Designing a small helical binder for dihydrofolate reductase

The target is dihydrofolate reductase from Actinomycetes.

Target sequence: MTFSATVFIGTSLDGYIARPDDDIEWLNSRGEKAGDLGFDLGFTEFLDSVDAVIMGRNTYDKVVGFGEENWHYDGRHVGVLSTTLPEDADPRITVYRDIDSLLTDLDQRGIKHVYPDGGRLIQSFIRAGRVDAFIISIAPVLIGAGHRLFGELTKDIPLRLDSTADLGGFAQLRYTLEK

Starting binder: MERDFTEKQLKRARRYASTLRRLRRKAREAERNGASPAEQEKAREDVRFYLQELLKLTSIRELAFIVELARQE

Modelled complex:
């Protein structure tokens, strides 16, 4: 087991996966008033460090539906976890039928840095004990409902706080697994 | 201000706005045409997901500009 997996995602303060809706005026007001005229969350630089992107079927379908001009994973291994997507559906991806086969194949390929994207897939990686780091950007908003980033665990998973930053009103937290 | 963006940033912003506009149109059409509740929700989810992707790929200032461009139908 030789790869490192890092979660990079935004949430609301109350722990829901932050998904800007059609109305992002709350985001504009906070960013502009905080003087954040050019900040970003660091995702492009993070993605430059990533060797493989893993996603679930629903995430894959959305990314494809955005069009080829929106595909930003070139140069990386792209894995899709799905029981129904044909293995030859897309030459840009590798289809995996289960998490264990996926994790084994990533190790065998010598991949060093993995980005699991999508809340459901992230939770699967956590349950498998294969997430090593979290970069969480917390938006300054409570939304009270939505998809939670984290699901149920059978035991606590200790983390070490590595750094914090105020990025235009987003609190960005970097954690690694303790040990 | 859009005047602070480079030519490459403006080109990218127009591309992203075009995609966002298309996804929003699909959601409006699904609602207008009485598509099933599941189809309407999927179309709204696509818009929300794309906005989250843009939040990751751009600055907050760029995202605000992109959203404004997409509103100019």
């Amino acid at each position: 087991m030789t790869f490192s997996a890092t979660v990079f995602i935004g949430t609301s303060l109350d722990g829901y996966i932050a998904r800007p809706d059609d109305d992002i005026e709350w985001l504009n007001s906070r960013g502009e008033k905080a003087g954040d005229l050019g900040f970003d969350l660091g995702f492009t630089e993070f993605l430059d460090s990533v060797d493989a992107v893993i996603m679930g079927r629903n995430t894959y379908d959305k990314v494809v539906g955005f069009g080829e001009e929106n595909w930003h994973y070139d140069g990386r291994h792209v894995g899709v976890l799905s029981t129904t997507l044909p293995e030859d559906a897309d030459p840009r991806i590798t289809v995996y039928r289960d998490i264990d086969s996926l994790l084994t194949d990533l190790d065998q390929r010598g991949i060093k840095h993995v980005y699991p994207d999508g809340g459901r897939l992230i939770q699967s990686f956590i349950r498998a004990g294969r997430v090593d780091a979290f970069i969480i950007s917390i938006a300054p908003v409570l939304i009270g409902a939505g998809h939670r980033l984290f699901g149920e665990l059978t035991k606590d998973i200790p983390l070490r706080l590595d750094s914090t930053a105020d990025l235009g009103g987003f609190a960005q937290l970097r954690y690694t697994l303790e040990k | 201000m859009e005047r602070d963006f480079t030519e490459k940033q403006l080109k990218r912003a127009r591309r992203y706005a075009s995609t966002l506009r298309r996804l929003r149109r699909k959601a409006r059409e699904a609602e207008r045409n009485g598509a099933s509740p599941a189809e309407q929700e999927k179309a709204r989810e696509d818009v929300r997901f794309y906005l989250q992707e843009l939040l990751k790929l751009t600055s907050i200032r760029e995202l605000a500009f992109i959203v404004e461009l997409a509103r100019q139908e």

All structures and effects on binding described here come from computer prediction, not from laboratory measurement.

Q: The first step changes the starting binder by T19Q/R22L/S59Y. Is this predicted to be beneficial, detrimental or neutral?

A: Detrimental. In helix 1, T19 rests against the target's F66 and hydrogen-bonds to N70, while R22 bonds to the backbone of G65 and F66. Q19 only grazes the surface, and leucine's side chain cannot hydrogen-bond. In the loop, Y59 adds the target's F39 to its contact with D40, apparently too little compensation. The starting design remains the template, the best design so far, on which each step builds.

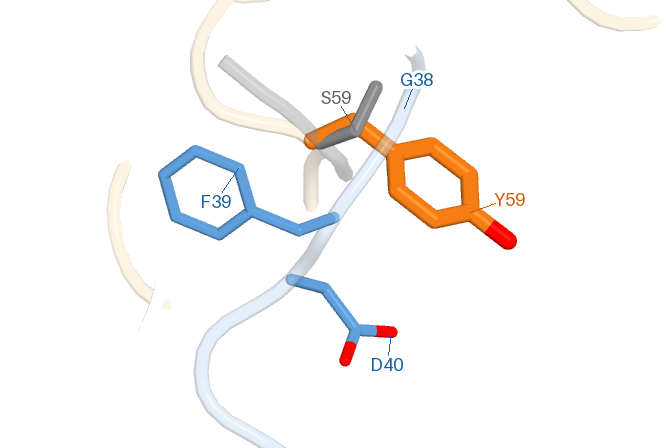
S59Y beside the target's G38, F39 and D40, with the old side chain gray, the new one orange and target residues blue. Dashes in these pictures mark polar contacts in a single prediction; the text goes by what most predictions agree on, which may be fewer bonds.

Q: What is R24Q/K56H/R61D expected to do to the interaction?

A: It loosens it, and no reliable bound structure emerges. R24 and R61 have little hold on the target, but K56, in helix 2, lies against the target's F43, hydrogen-bonds to Y115 and forms a salt bridge with D117. Shorter, mostly uncharged histidine probably cannot replace it, although the other changes may contribute.

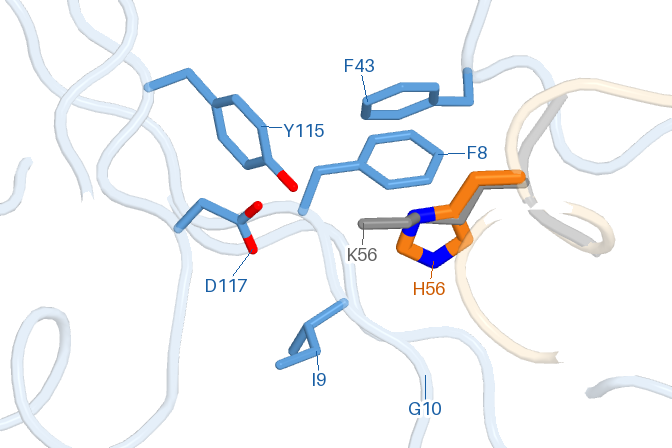
K56H near the target's F43, Y115 and D117.

Q: Could K42Y/F49E boost predicted binding?

A: No, it likely reduces it, and the binder's placement becomes uncertain. Both positions lie in helix 2. K42 only brushes the target's K62, whereas F49 covers T59, K62 and F66. Burying a charge on this partly hydrophobic patch may be costly, but neither change is tested alone.

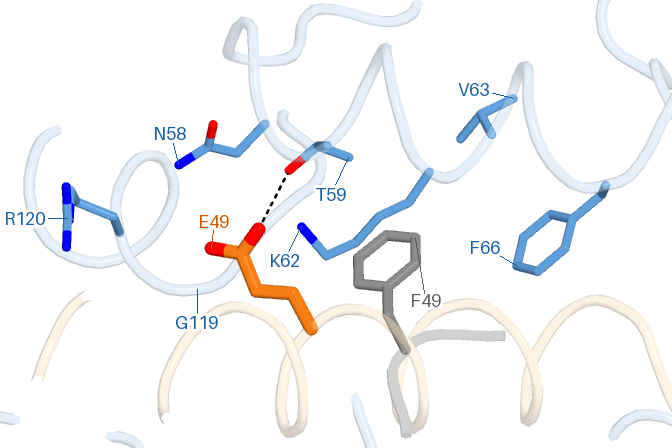
F49E near the target's T59, K62 and F66.

Q: In the model, can the L23A/E45I/R48N variant out-bind the template?

A: No, it falls far short, with no trustworthy arrangement of the complex. The changes replace three contacting residues: L23 against the target's F66, E45 paired with K62, and R48 against D21. Losing hydrophobic bulk and two charges together could explain the drop.

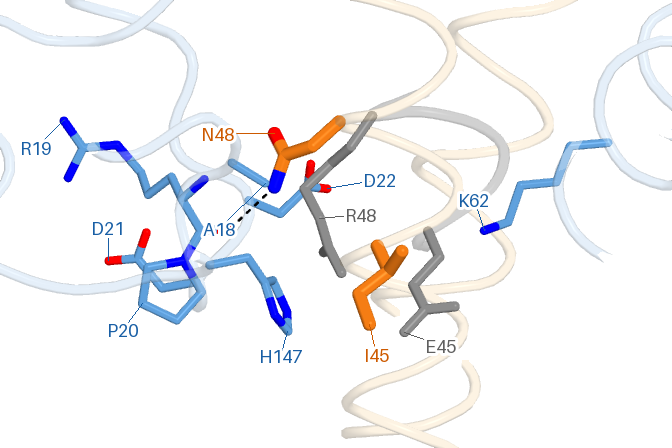
R48N/E45I near the target's R19, D21 and K62.

Q: Does R24H/R48Y/Y50H sacrifice predicted binding strength?

A: Yes, strength is sacrificed. Position 24 stays off the interface. Y48 leaves the target's D21 to lie along A18 and R19, hydrogen-bonding to the backbone of I17 and R19. H50 keeps the target's F66 but loses tyrosine's packing and hydrogen bond with N70. A smaller, more polar ring may suit this spot poorly enough to outweigh the new bonds.

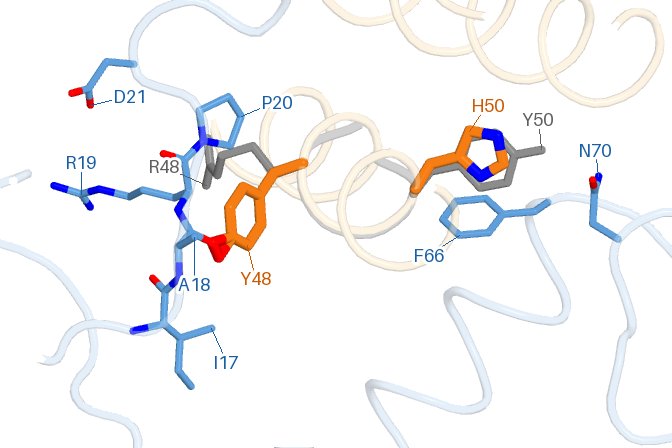
R48Y/Y50H with the target's I17, A18, R19, F66 and N70.

Q: Is L23F/K56E/I60V predicted to strengthen or weaken the complex?

A: It weakens it greatly, leaving no dependable pose. K56E puts a negative charge where lysine paired with the target's D117, making repulsion a likely cause. I60V also trims a helix 3 side chain that nestles among the target's L27, F39 and F170, while L23F adds bulk beside F66.

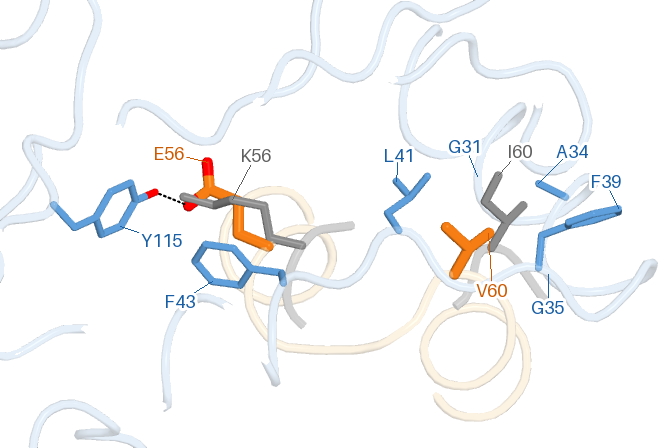
I60V/K56E near the target's F39, F43 and Y115.

Q: Which label fits the prediction for R24Q/F49M: beneficial, detrimental or neutral?

A: Detrimental. Q24 merely skims the target's D22. M49 keeps the target's K62 but gives up T59 and F66, and a new hydrogen bond from the binder's E53 to the target's H72 does not rescue the design. Poorer coverage of F66 is a plausible cause.

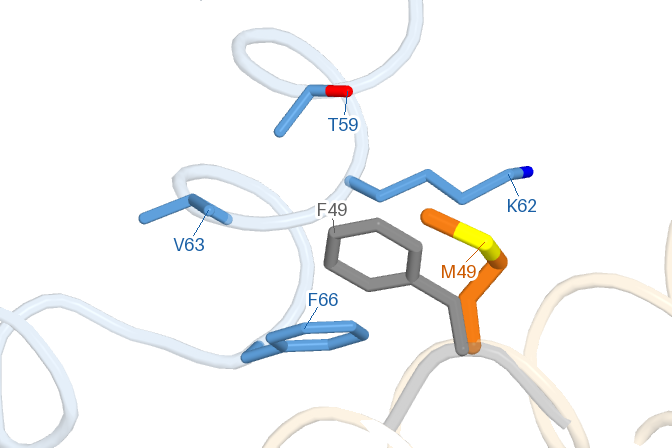
F49M with the target's T59, K62 and F66.

Q: What does L23F/R48H/V67I do to the modelled interaction?

A: Nothing notable; the interaction holds. F23 reaches the target's G65 as well as F66, H48 shifts from D21 to R19, and I67 meets I24 more lightly than valine does. The target's N70 trades a hydrogen bond with the binder's Y50 for one with R15. Since F23 is tolerated here, it is an unlikely main cause of the drop with L23F/K56E/I60V. The template stays.

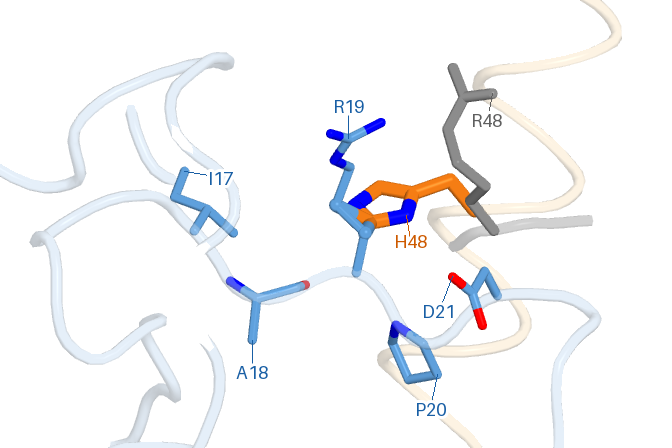
R48H beside the target's R19 and D21.

Q: Could Y50F/E53Y/R61K raise predicted affinity?

A: Yes, it likely does. In helix 2, E53 sits unfavorably near another acid, the target's D117. Y53 removes that repulsion, stacks against F66 and H72, and hydrogen-bonds to the backbone of N70. F50 retains the target's F66 while giving up N70, which the binder's R15 and Y16 now engage. K61 settles against the target's L37. Y53 is the most persuasive explanation, though it is not isolated. All three changes enter the template.

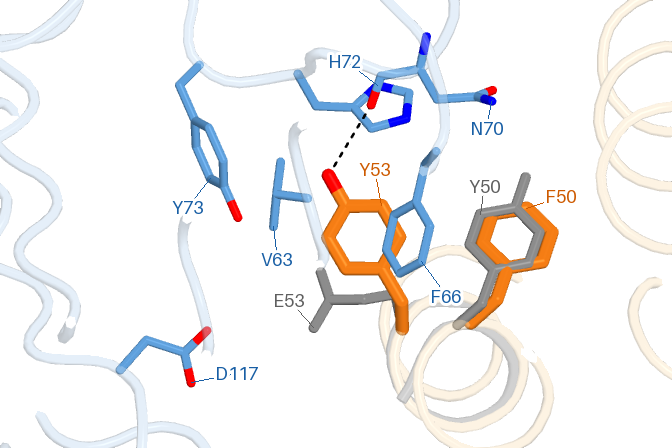
E53Y/Y50F among the target's F66, N70, H72 and D117.

Q: Is the K42N/L57F/S59N variant expected to out-bind this new template?

A: Yes, it is. K42 now lies near the target's K62, positive against positive, and N42 replaces that repulsion with a hydrogen bond. At the end of helix 2, F57 keeps leucine's contacts with the target's F43 and H72 and extends to L47, probably filling the hydrophobic site better. N59 touches G38 and D40 as serine does, and the binder's K61 gains a salt bridge to the target's D36. All three changes are carried forward.

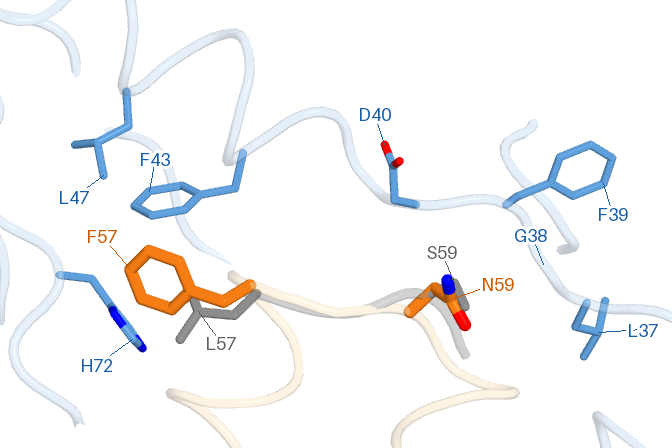
L57F/S59N with the target's G38, D40, F43, L47 and H72.

Q: Does E45D/F49A/L55F give up any computed binding strength?

A: No, strength is about preserved. D45 keeps the salt bridge to the target's K62. Even the small A49 touches K62 and F66, so this template apparently needs no ring there. F55 reaches the target's L27, L41 and F170, where leucine has no lasting contact, but the binder's I60 and K61 lose contacts with L37. Gains and losses may cancel, and the template stays.

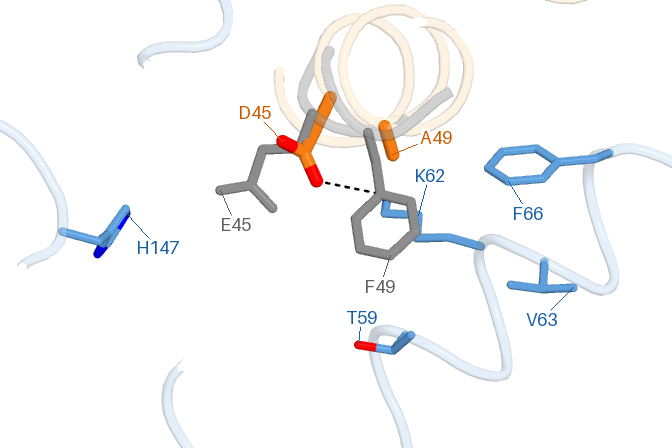
F49A/E45D beside the target's K62 and F66.

Q: Does T19L/F57M/K61Y strengthen or weaken the predicted complex?

A: It weakens it greatly. L19 keeps the target's F66 but cannot hydrogen-bond to N70, and M57 no longer reaches L47. Y61 spreads across the target's G31, A34, L37 and F39, at the cost of the D36 salt bridge and a backbone bond to L37. The binder's R15 and R22 also lose bonds to the target backbone. The added surface contact seems a poor exchange for these specific interactions.

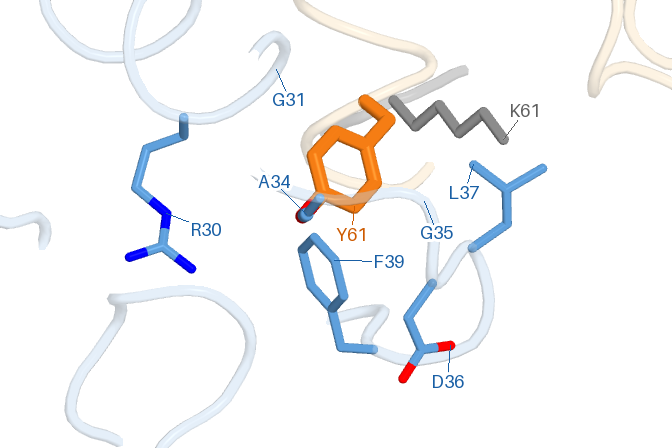
K61Y near the target's G31, A34, D36, L37 and F39.

Q: Is R24Q/E45D/A64L modelled as beneficial, detrimental or neutral?

A: Neutral. Q24 again only skims the target's D22, and D45 forms salt bridges with both R19 and K62. In helix 3, L64 lies against the target's I24, L27 and N28, where alanine hardly reaches. The binder's K61 loses its pairing with D36, which may offset these additions. None of the changes is kept.

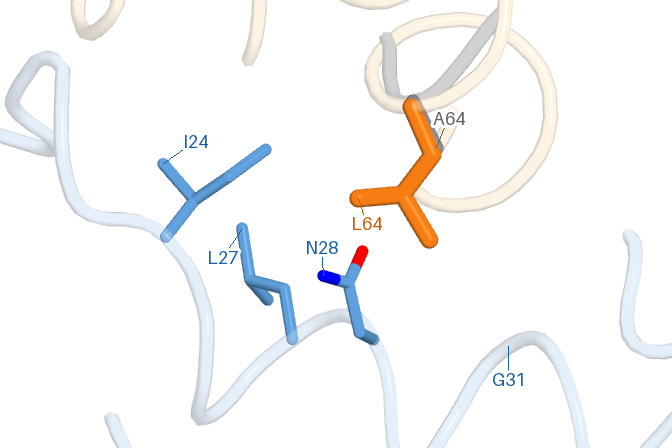
A64L beside the target's I24, L27 and N28.

Q: Say what D46S/F49A is predicted to do to the interaction.

A: It tightens it. S46 exchanges a salt bridge with the target's K62 for a hydrogen bond, and A49 preserves contact with K62 and F66. The binder's R15 loses its bond to the target's E69 backbone, and K61 its bridge to D36, so the contacts do not explain the gain. Two smaller side chains may simply let helix 2 sit more comfortably. Both changes join the template.

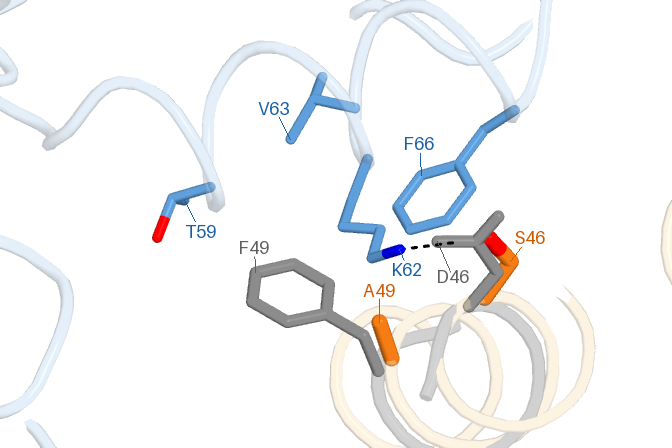
F49A/D46S beside the target's K62 and F66.

Q: Could F50L/F57Y improve binding in the model?

A: No, it likely reduces binding sharply. L50 keeps the target's F66 but loses N70, and the binder's Y16 and L51 lose H72 and P20 respectively. Y57 touches the same target residues as phenylalanine: F43, L47 and H72. Its hydroxyl may be awkward in this largely nonpolar site, or position 50 may need its ring; this step cannot separate the two. The template stays.

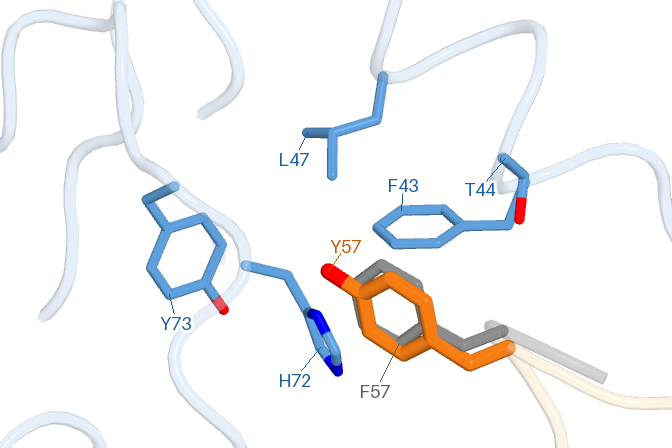
F57Y among the target's F43, L47 and H72.

The best design carries K42N/D46S/F49A/Y50F/E53Y/L57F/S59N/R61K. It has a confidently modelled interface and is predicted to bind far better than the start.

Final binder: MERDFTEKQLKRARRYASTLRRLRRKAREAERNGASPAEQENARESVRAFLQYLLKFTNIKELAFIVELARQE

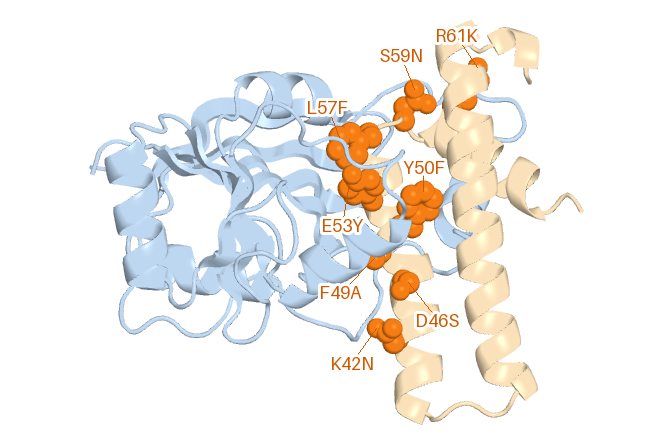
The final complex, with the target pale blue, the binder pale orange and side chains that differ from the start shown as orange spheres.

Although changes are only tested in groups, the predictions favor an aromatic core on binder helix 2: F50 against the target's F66, Y53 between F66 and H72, and F57 against F43 and L47. Beside it, they favor a long, positive K56 for the target's Y115 and D117. Facing the target's K62, neutral hydrogen-bonding residues suit binder positions 42 and 46, and alanine suffices at 49. Helix 1 contributes hydrogen bonds from R15, Y16, T19 and R22 to the target's G65 to H72 stretch, while helix 3 sets the hydrophobic I60 against L27 and F170.

The predictions argue against like charges near the target's D117 or K62, replacing the binder's K56 or T19, and trading the phenylalanines at 50 and 57 for the alternatives tried. Extra bulk at 55 or 64 adds contacts but brings no predicted gain in these combinations.